Designing a minibinder against a Clostridiaceae HMA domain

An exposed, acidic protein surface is a difficult site to bind, because its carboxylates and backbone groups are already well served by water. The target, an HMA domain-containing protein from Clostridiaceae, presented such a site: aspartate-rich strands bordered by a helix and loops, with few nonpolar side chains. All structures and outcomes here were computed rather than measured, so even plausible effects on binding remain predictions.

Target sequence, possibly one domain of the protein: MKEYSFRVPSMHDETSAKEIASIISGIRGIQDVDVDYQEGTVNVYYDENQVIKDKIKYTVEKKGFKVDD

Starting sequence of the 93-residue binder: SLSEEERRKALEIARRVESAVRRLGGSSLSPSEIRAIVAEVRRILREVSSLSEDALVLAAIRLKRFLQRLGVSWDIVTRLQKAFRQIVKEVLQ

Backbone model:
């Protein structure tokens, strides 16, 4: 199990936090997602045998969120 | 089972997480919620199979799910999860 941590500068409220958590949780191989909308940080715990971090980043960016890692 | 040193570290993690629960929950959590969360933290850390990264990530998930079942706000769950993982890093380094 691996951790991928990044920031989403545009995320400022619980609504966007829930949206980002939902996007990431829908990816096969995600174990857990912690989203802190006050700091703009996301921590993803994932099974490296099912998903790579680039898929996580791409999926978030495809939904219109800039990822700062 | 855990070694004597690992058991000591698990107890230290538990003590620090309990302190964070009281600090972060004091304005948002009832005394009964705080007692329930503290009891669950103790239970989780008593029941860990190891202090490996994987085992402690699963411990954090178990705590998160307990907090969600209690209806703890997103903000408090987030802060407690971050505190748990930071405390683990500090105790095991």
């Amino acid at each position: 199990m691996k951790e991928y941590s990044f920031r989403v500068p545009s995320m400022h409220d619980e609504t966007s936090a829930k949206e980002i958590a939902s996007i990431i949780s829908g990816i096969r191989g995600i174990q857990d997602v912690d989203v802190d909308y006050q700091e703009g940080t996301v921590n993803v715990y994932y099974d490296e045998n099912q998903v790579i971090k680039d898929k996580i980043k791409y999926t978030v960016e495809k939904k219109g969120f800039k990822v700062d890692d | 089972s855990l070694s004597e040193e690992e058991r000591r570290k698990a107890l230290e993690i538990a003590r620090r997480v309990e302190s964070a629960v009281r600090r972060l929950g004091g304005s948002s959590l009832s005394p009964s919620e705080i007692r329930a969360i503290v009891a669950e933290v103790r239970r989780i850390l008593r029941e860990v199979s190891s202090l490996s990264e994987d085992a402690l990530v699963l411990a954090a998930i178990r705590l998160k799910r307990f907090l969600q079942r209690l209806g703890v706000s997103w903000d408090i769950v987030t802060r407690l999860q971050k505190a748990f993982r930071q405390i683990v890093k500090e105790v095991l380094q």

The binder faced the target with its third and fourth helices. A script chose substitutions and applied them to the template, meaning the best design so far.

The first variant changed binder Ile61 to Val and Trp74 to Tyr. Ile61, in helix 3, had rested against target Asp32. Trp74, in helix 4, had lain against target Glu14, Ala17, Lys18 and Tyr37 and hydrogen-bonded to the Val35 backbone. The pair gave a predicted gain and became the template. Val61 still touched Asp32, while Tyr74 kept the backbone bond and exchanged packing against Ala17 for Val35. Binder Asp75 also gained a hydrogen bond to target Tyr37. The smaller ring may have fitted better between helix and strand, but neither substitution was tested alone.

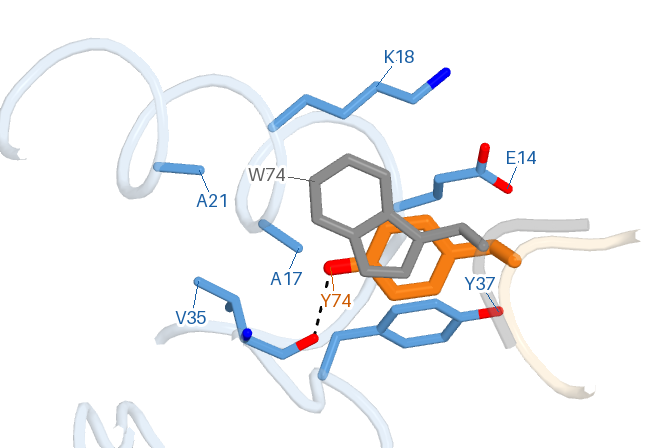
Binder Trp74 to Tyr, with the old side chain gray, the new one orange, and target Glu14, Ala17, Lys18, Ala21, Val35 and Tyr37 blue. These views use one predicted model apiece and draw its polar contacts as dashes; a bond that most other predictions lack is treated as absent in the text.

Next, binder Tyr74 was changed to Pro, replacing the ring that lay among target Glu14, Lys18, Val35 and Tyr37. This was computed to be strongly unfavorable, and no reliable complex emerged. Proline offers neither a broad aromatic face nor a hydrogen-bond donor, which probably explained the loss.

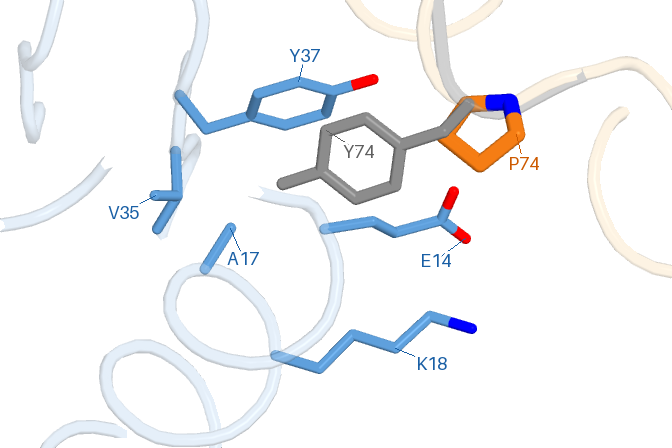
Binder Tyr74 to Pro, overlaid on the earlier pose beside target Glu14, Lys18, Val35 and Tyr37.

Binder Lys64 to Ile was combined with Asp75 to Tyr. Lys64, in helix 3, had formed salt bridges with target Asp32 and Asp34 and bonded to the Val33 backbone, while Asp75 had hydrogen-bonded to target Tyr37 and Gln38. The variant was a far poorer predicted binder and could not be placed with confidence. Removing a positive charge from beside the aspartates was a likely cause, although the bulky tyrosine could have contributed.

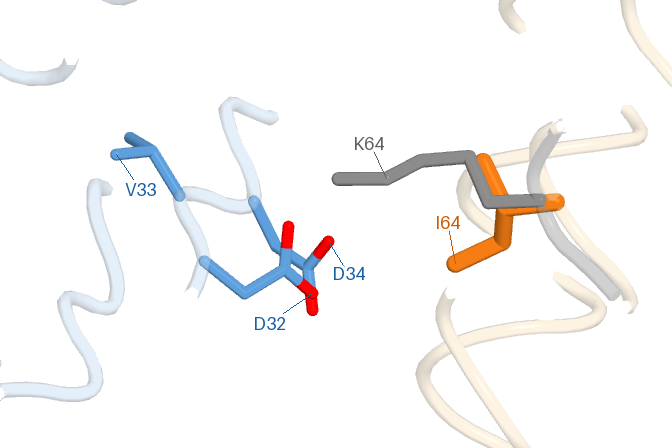
Binder Lys64 to Ile, overlaid on the earlier pose beside target Asp32, Val33 and Asp34.

In helix 4, binder Arg85 was changed to Met. The arginine had paired with target Asp32 and Asp34, and had both packed against and hydrogen-bonded to Tyr45. A large predicted loss followed. Methionine retained only the Tyr45 packing. Elsewhere, binder Lys82 gained a hydrogen bond to target Thr41 and binder Lys89 a salt bridge to target Glu3, but these did not compensate, suggesting that arginine's charged tip mattered greatly.

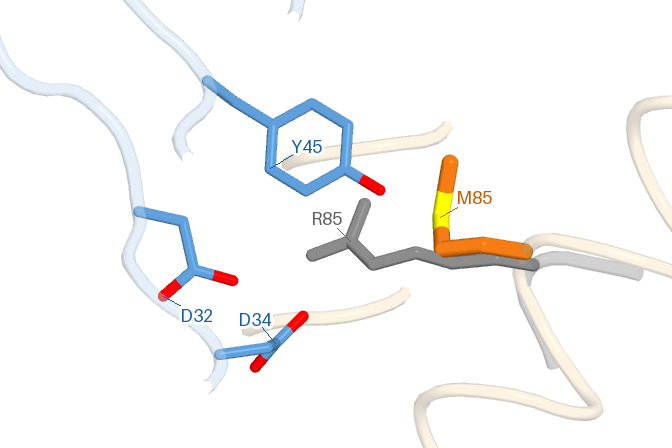
Binder Arg85 to Met, with target Asp32, Asp34 and Tyr45.

Another variant carried binder Asp54 to Met, Lys82 to Arg and Arg85 to Leu. On the target, Asp54 had touched Met1, Lys82 had formed salt bridges with Asp36 and Glu39, and Arg85 had engaged Asp32, Asp34 and Tyr45. It underperformed severely in silico, with no dependable binding mode. Since position 82 stayed positive, the loss of Arg85 was the likeliest explanation.

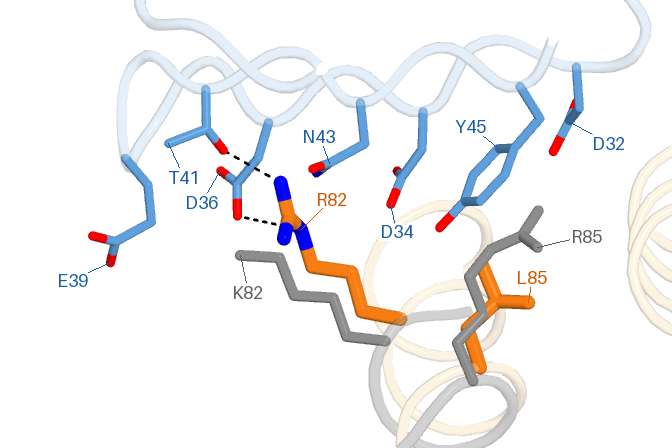
Binder Lys82 to Arg and Arg85 to Leu, with target Asp32, Asp34, Asp36, Glu39 and Tyr45.

Binder Arg85 to Tyr was then tried alone, again at the contact with target Asp32, Asp34 and Tyr45. The substitution was expected to hurt greatly, and the binder's placement was uncertain. A neutral ring, even one able to donate a hydrogen bond, apparently could not replace a cation beside these carboxylates.

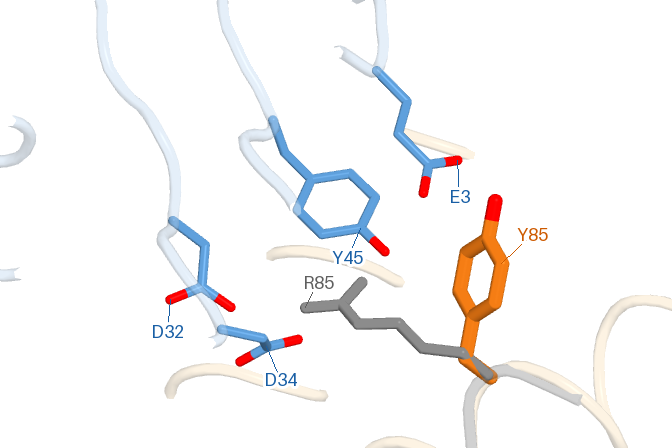
Binder Arg85 to Tyr, overlaid on the earlier pose beside target Glu3, Asp32, Asp34 and Tyr45.

Binder Val61 to Ile came together with Tyr74 to Phe. Val61 had touched target Asp32, and Tyr74 had bonded to the target Val35 backbone while packing beside it. The result was a poorer predicted binder. Ile61 kept the Asp32 contact, and Phe74 kept the ring's packing and added target Ala17, but the backbone bond disappeared. The missing hydroxyl was a plausible cause, though its effect was not isolated.

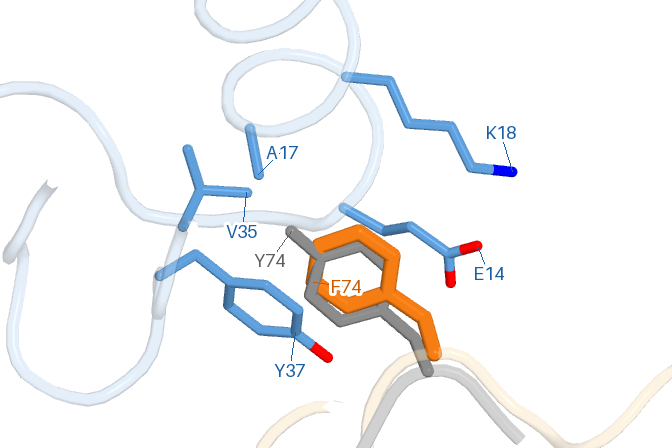
Binder Tyr74 to Phe, with target Glu14, Ala17, Lys18, Val35 and Tyr37.

The next pair was binder Arg69 to Glu and Asp75 to Asn. Arg69, in helix 3, had made no lasting target contact, whereas Asp75 had hydrogen-bonded to target Tyr37 and Gln38. Predicted binding was essentially unchanged, so the template stayed. Glu69 likewise found no steady partner, and Asn75 kept the Tyr37 bond while resting against Gln38. This loop seemed to accept a neutral amide in place of a carboxylate.

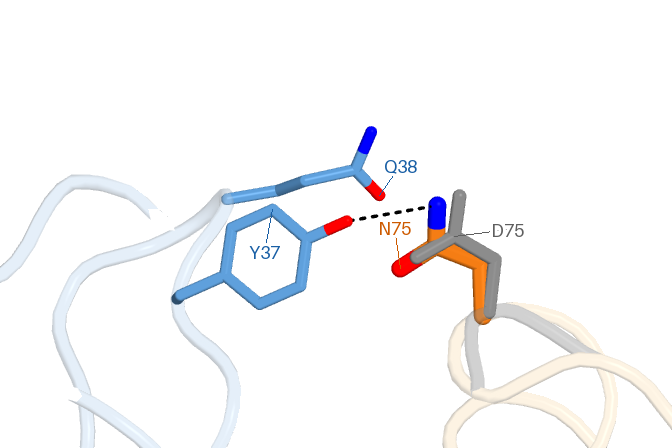
Binder Asp75 to Asn, with target Tyr37 and Gln38.

Binder Val61, which lay against target Asp32, was changed to Phe. The effect was computed to be about neutral, and valine was retained. The ring touched the same aspartate, suggesting that this position had room for bulk but little to gain from it.

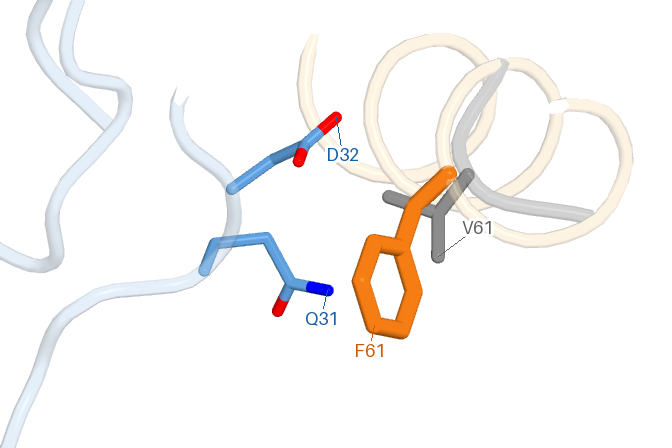
Binder Val61 to Phe, with target Gln31 and Asp32.

Binder Tyr74 to Leu and Arg85 to Ser together replaced the ring beside target Val35 and Tyr37 and the cation beside target Asp32 and Asp34. The predicted loss was large, and no trustworthy pose was found. Other replacements at each position had already fared poorly, so both substitutions may have contributed.

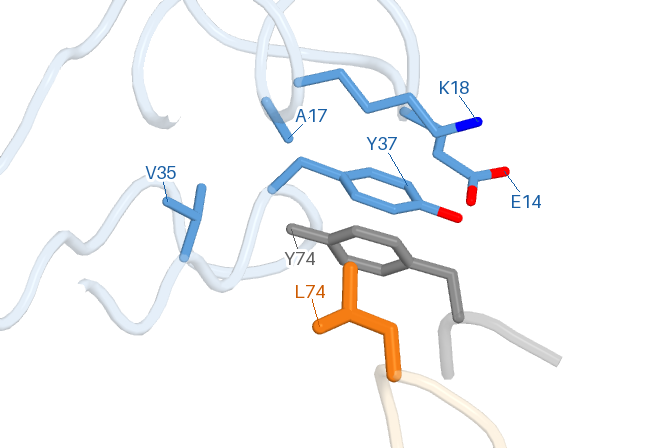
Binder Tyr74 to Leu, with target Glu14, Ala17, Lys18, Val35 and Tyr37.

In helix 3, binder Asp54, which had leaned on target Met1, was changed to Thr. This variant outperformed the template in silico and replaced it. Thr54 also touched Met1, so the contacts alone did not explain the gain. Threonine's methyl group may have suited methionine better, or removing a negative charge may have eased repulsion from the acidic target.

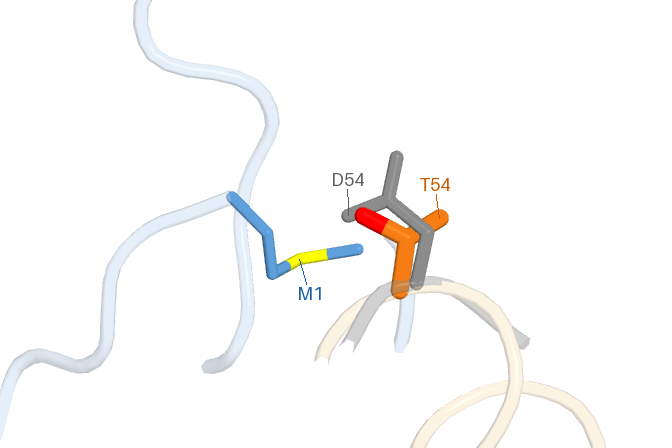
Binder Asp54 to Thr, with target Met1.

The following variant combined binder Val17 to Ala, Asp75 to Asn and Gln81 to Met. Val17, in helix 1, had had no regular target partner, Asp75 had bonded to target Tyr37 and Gln38, and Gln81, in helix 4, had only grazed target Asp32 and Asp34. The set was computed to be favorable and was carried forward. Asn75 bonded to Tyr37 and packed against it and Gln38, while binder Ala17 and Met81 made no persistent target contact. Asn75 had earlier appeared in a neutral variant, and the source of this gain remained unclear.

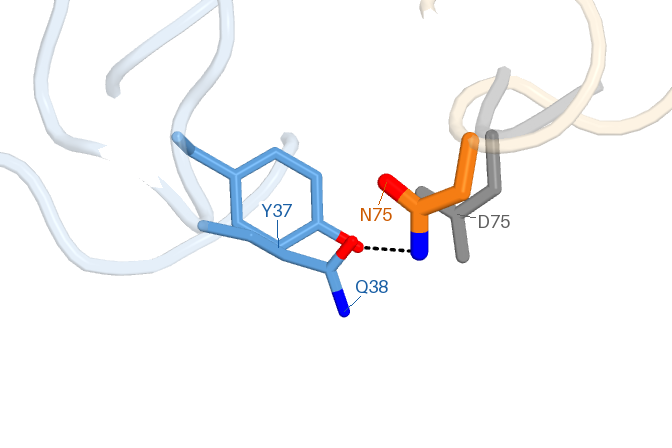
Binder Asp75 to Asn, beside target Tyr37 and Gln38.

Binder helix 3 then received Glu53 to Gln, Val61 to Ile and Lys64 to Asn. On the target, Glu53 had touched Met1, Val61 had touched Asp32, and Lys64 had held Asp32, Asp34 and the Val33 backbone. The combination was expected to hurt substantially and yielded no convincing complex. Asparagine is short and uncharged, so the loss of lysine's salt bridges was again the main suspect, although Lys64 was never changed alone.

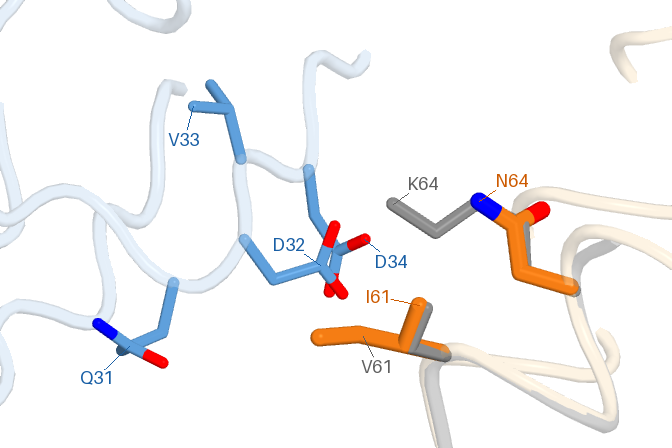
Binder Lys64 to Asn and Val61 to Ile, overlaid on the earlier pose beside target Gln31, Asp32, Val33 and Asp34.

Binder Pro31 to Ser, Tyr74 to Phe and Asn75 to Ser were made together. Pro31, in helix 2, had lacked stable target contacts, while Tyr74 had bonded to target Val35 and Asn75 to target Tyr37. This variant underperformed in silico. Phe74 again packed without the backbone bond, Ser75 lost hold of the target loop, and Ser31 gained no partner. The lost hydrogen bonds offered a reasonable explanation.

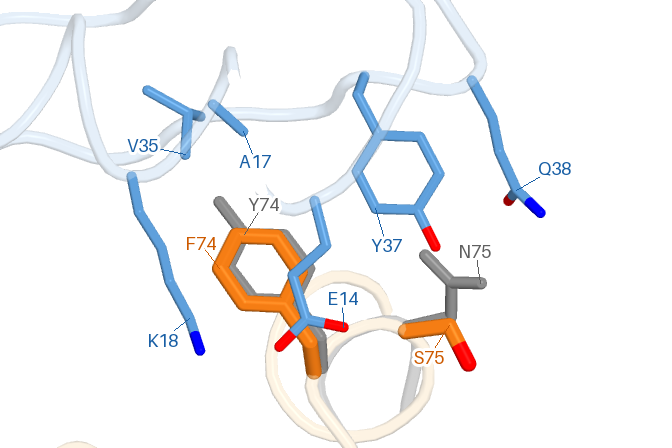
Binder Tyr74 to Phe and Asn75 to Ser, with target Glu14, Lys18, Val35, Tyr37 and Gln38.

Binder Tyr74 to Ile and Asn75 to Val altered the same neighbors, which together had covered target Glu14, Lys18, Val35, Tyr37 and Gln38. The pair was computed to be highly unfavorable. Ile74 reached only Glu14, and Val75 merely brushed Tyr37 and Gln38. These branched aliphatic residues could not hydrogen-bond through their side chains, and the loss of ring packing may explain why they fared worse than the phenylalanine variants.

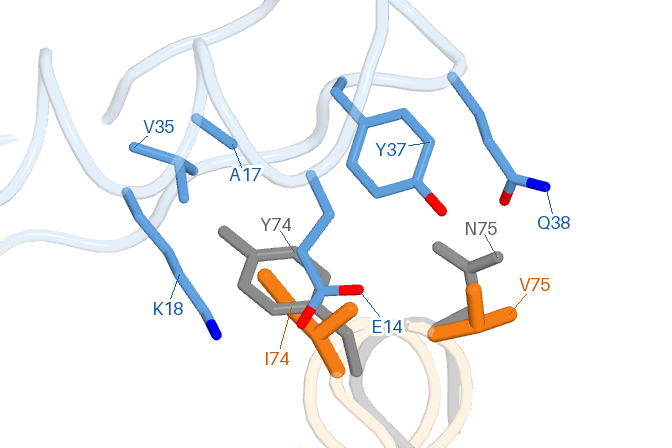
Binder Tyr74 to Ile and Asn75 to Val, with target Glu14, Lys18, Val35, Tyr37 and Gln38.

Binder Glu53 to Lys was paired with Ile76 to Met. Glu53 had rested against target Met1, and Ile76, in helix 4, had made no consistent target contact. The variant was a better predicted binder and became the template. Lys53 still touched Met1 and Met76 found no steady partner, so no new contact accounted for the gain. The charge reversal may have improved long-range attraction to the acidic target, but an effect of Met76 could not be excluded.

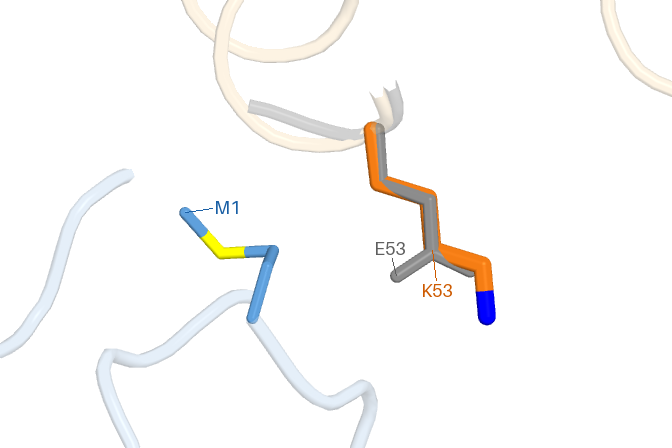
Binder Glu53 to Lys, with target Met1.

This template was the best design overall and a far better predicted binder than the start. It carried Val17 to Ala, Glu53 to Lys, Asp54 to Thr, Ile61 to Val, Trp74 to Tyr, Asp75 to Asn, Ile76 to Met and Gln81 to Met.

Final sequence: SLSEEERRKALEIARRAESAVRRLGGSSLSPSEIRAIVAEVRRILREVSSLSKTALVLAAVRLKRFLQRLGVSYNMVTRLMKAFRQIVKEVLQ

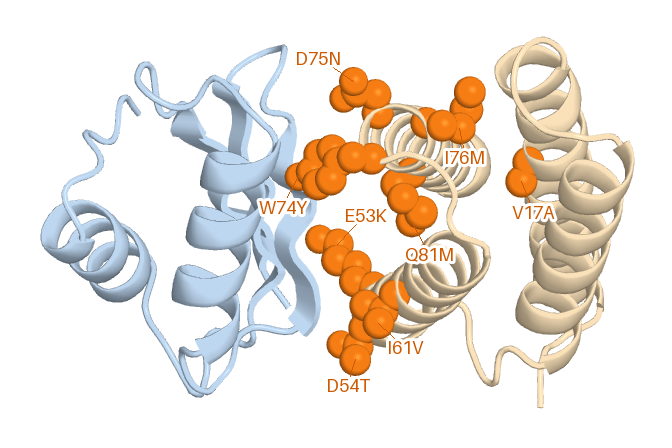
The whole final complex, with the target pale blue, the binder pale orange, and side chains that differ from the start as orange spheres.

The predictions favored long, positive side chains at binder positions 64 and 85, facing target Asp32 and Asp34, with the most direct evidence for Arg85. At binder position 74 they favored an aromatic residue able to hydrogen-bond to the target Val35 backbone, and at 75 an Asn or Asp that reached target Tyr37 and Gln38. Binder Lys82 paired with target Asp36 and Glu39, and binder Val57 and Thr78 added packing, though their individual contributions were untested. Near target Met1, the preferred designs shed negative charge, using Thr54 and, with less certain benefit, Lys53. Binder position 61 accepted either Val or Phe. The substitutions to avoid, by these predictions, were those that removed the cations at 64 or 85, or stripped position 74 of its ring or its hydrogen-bond donor.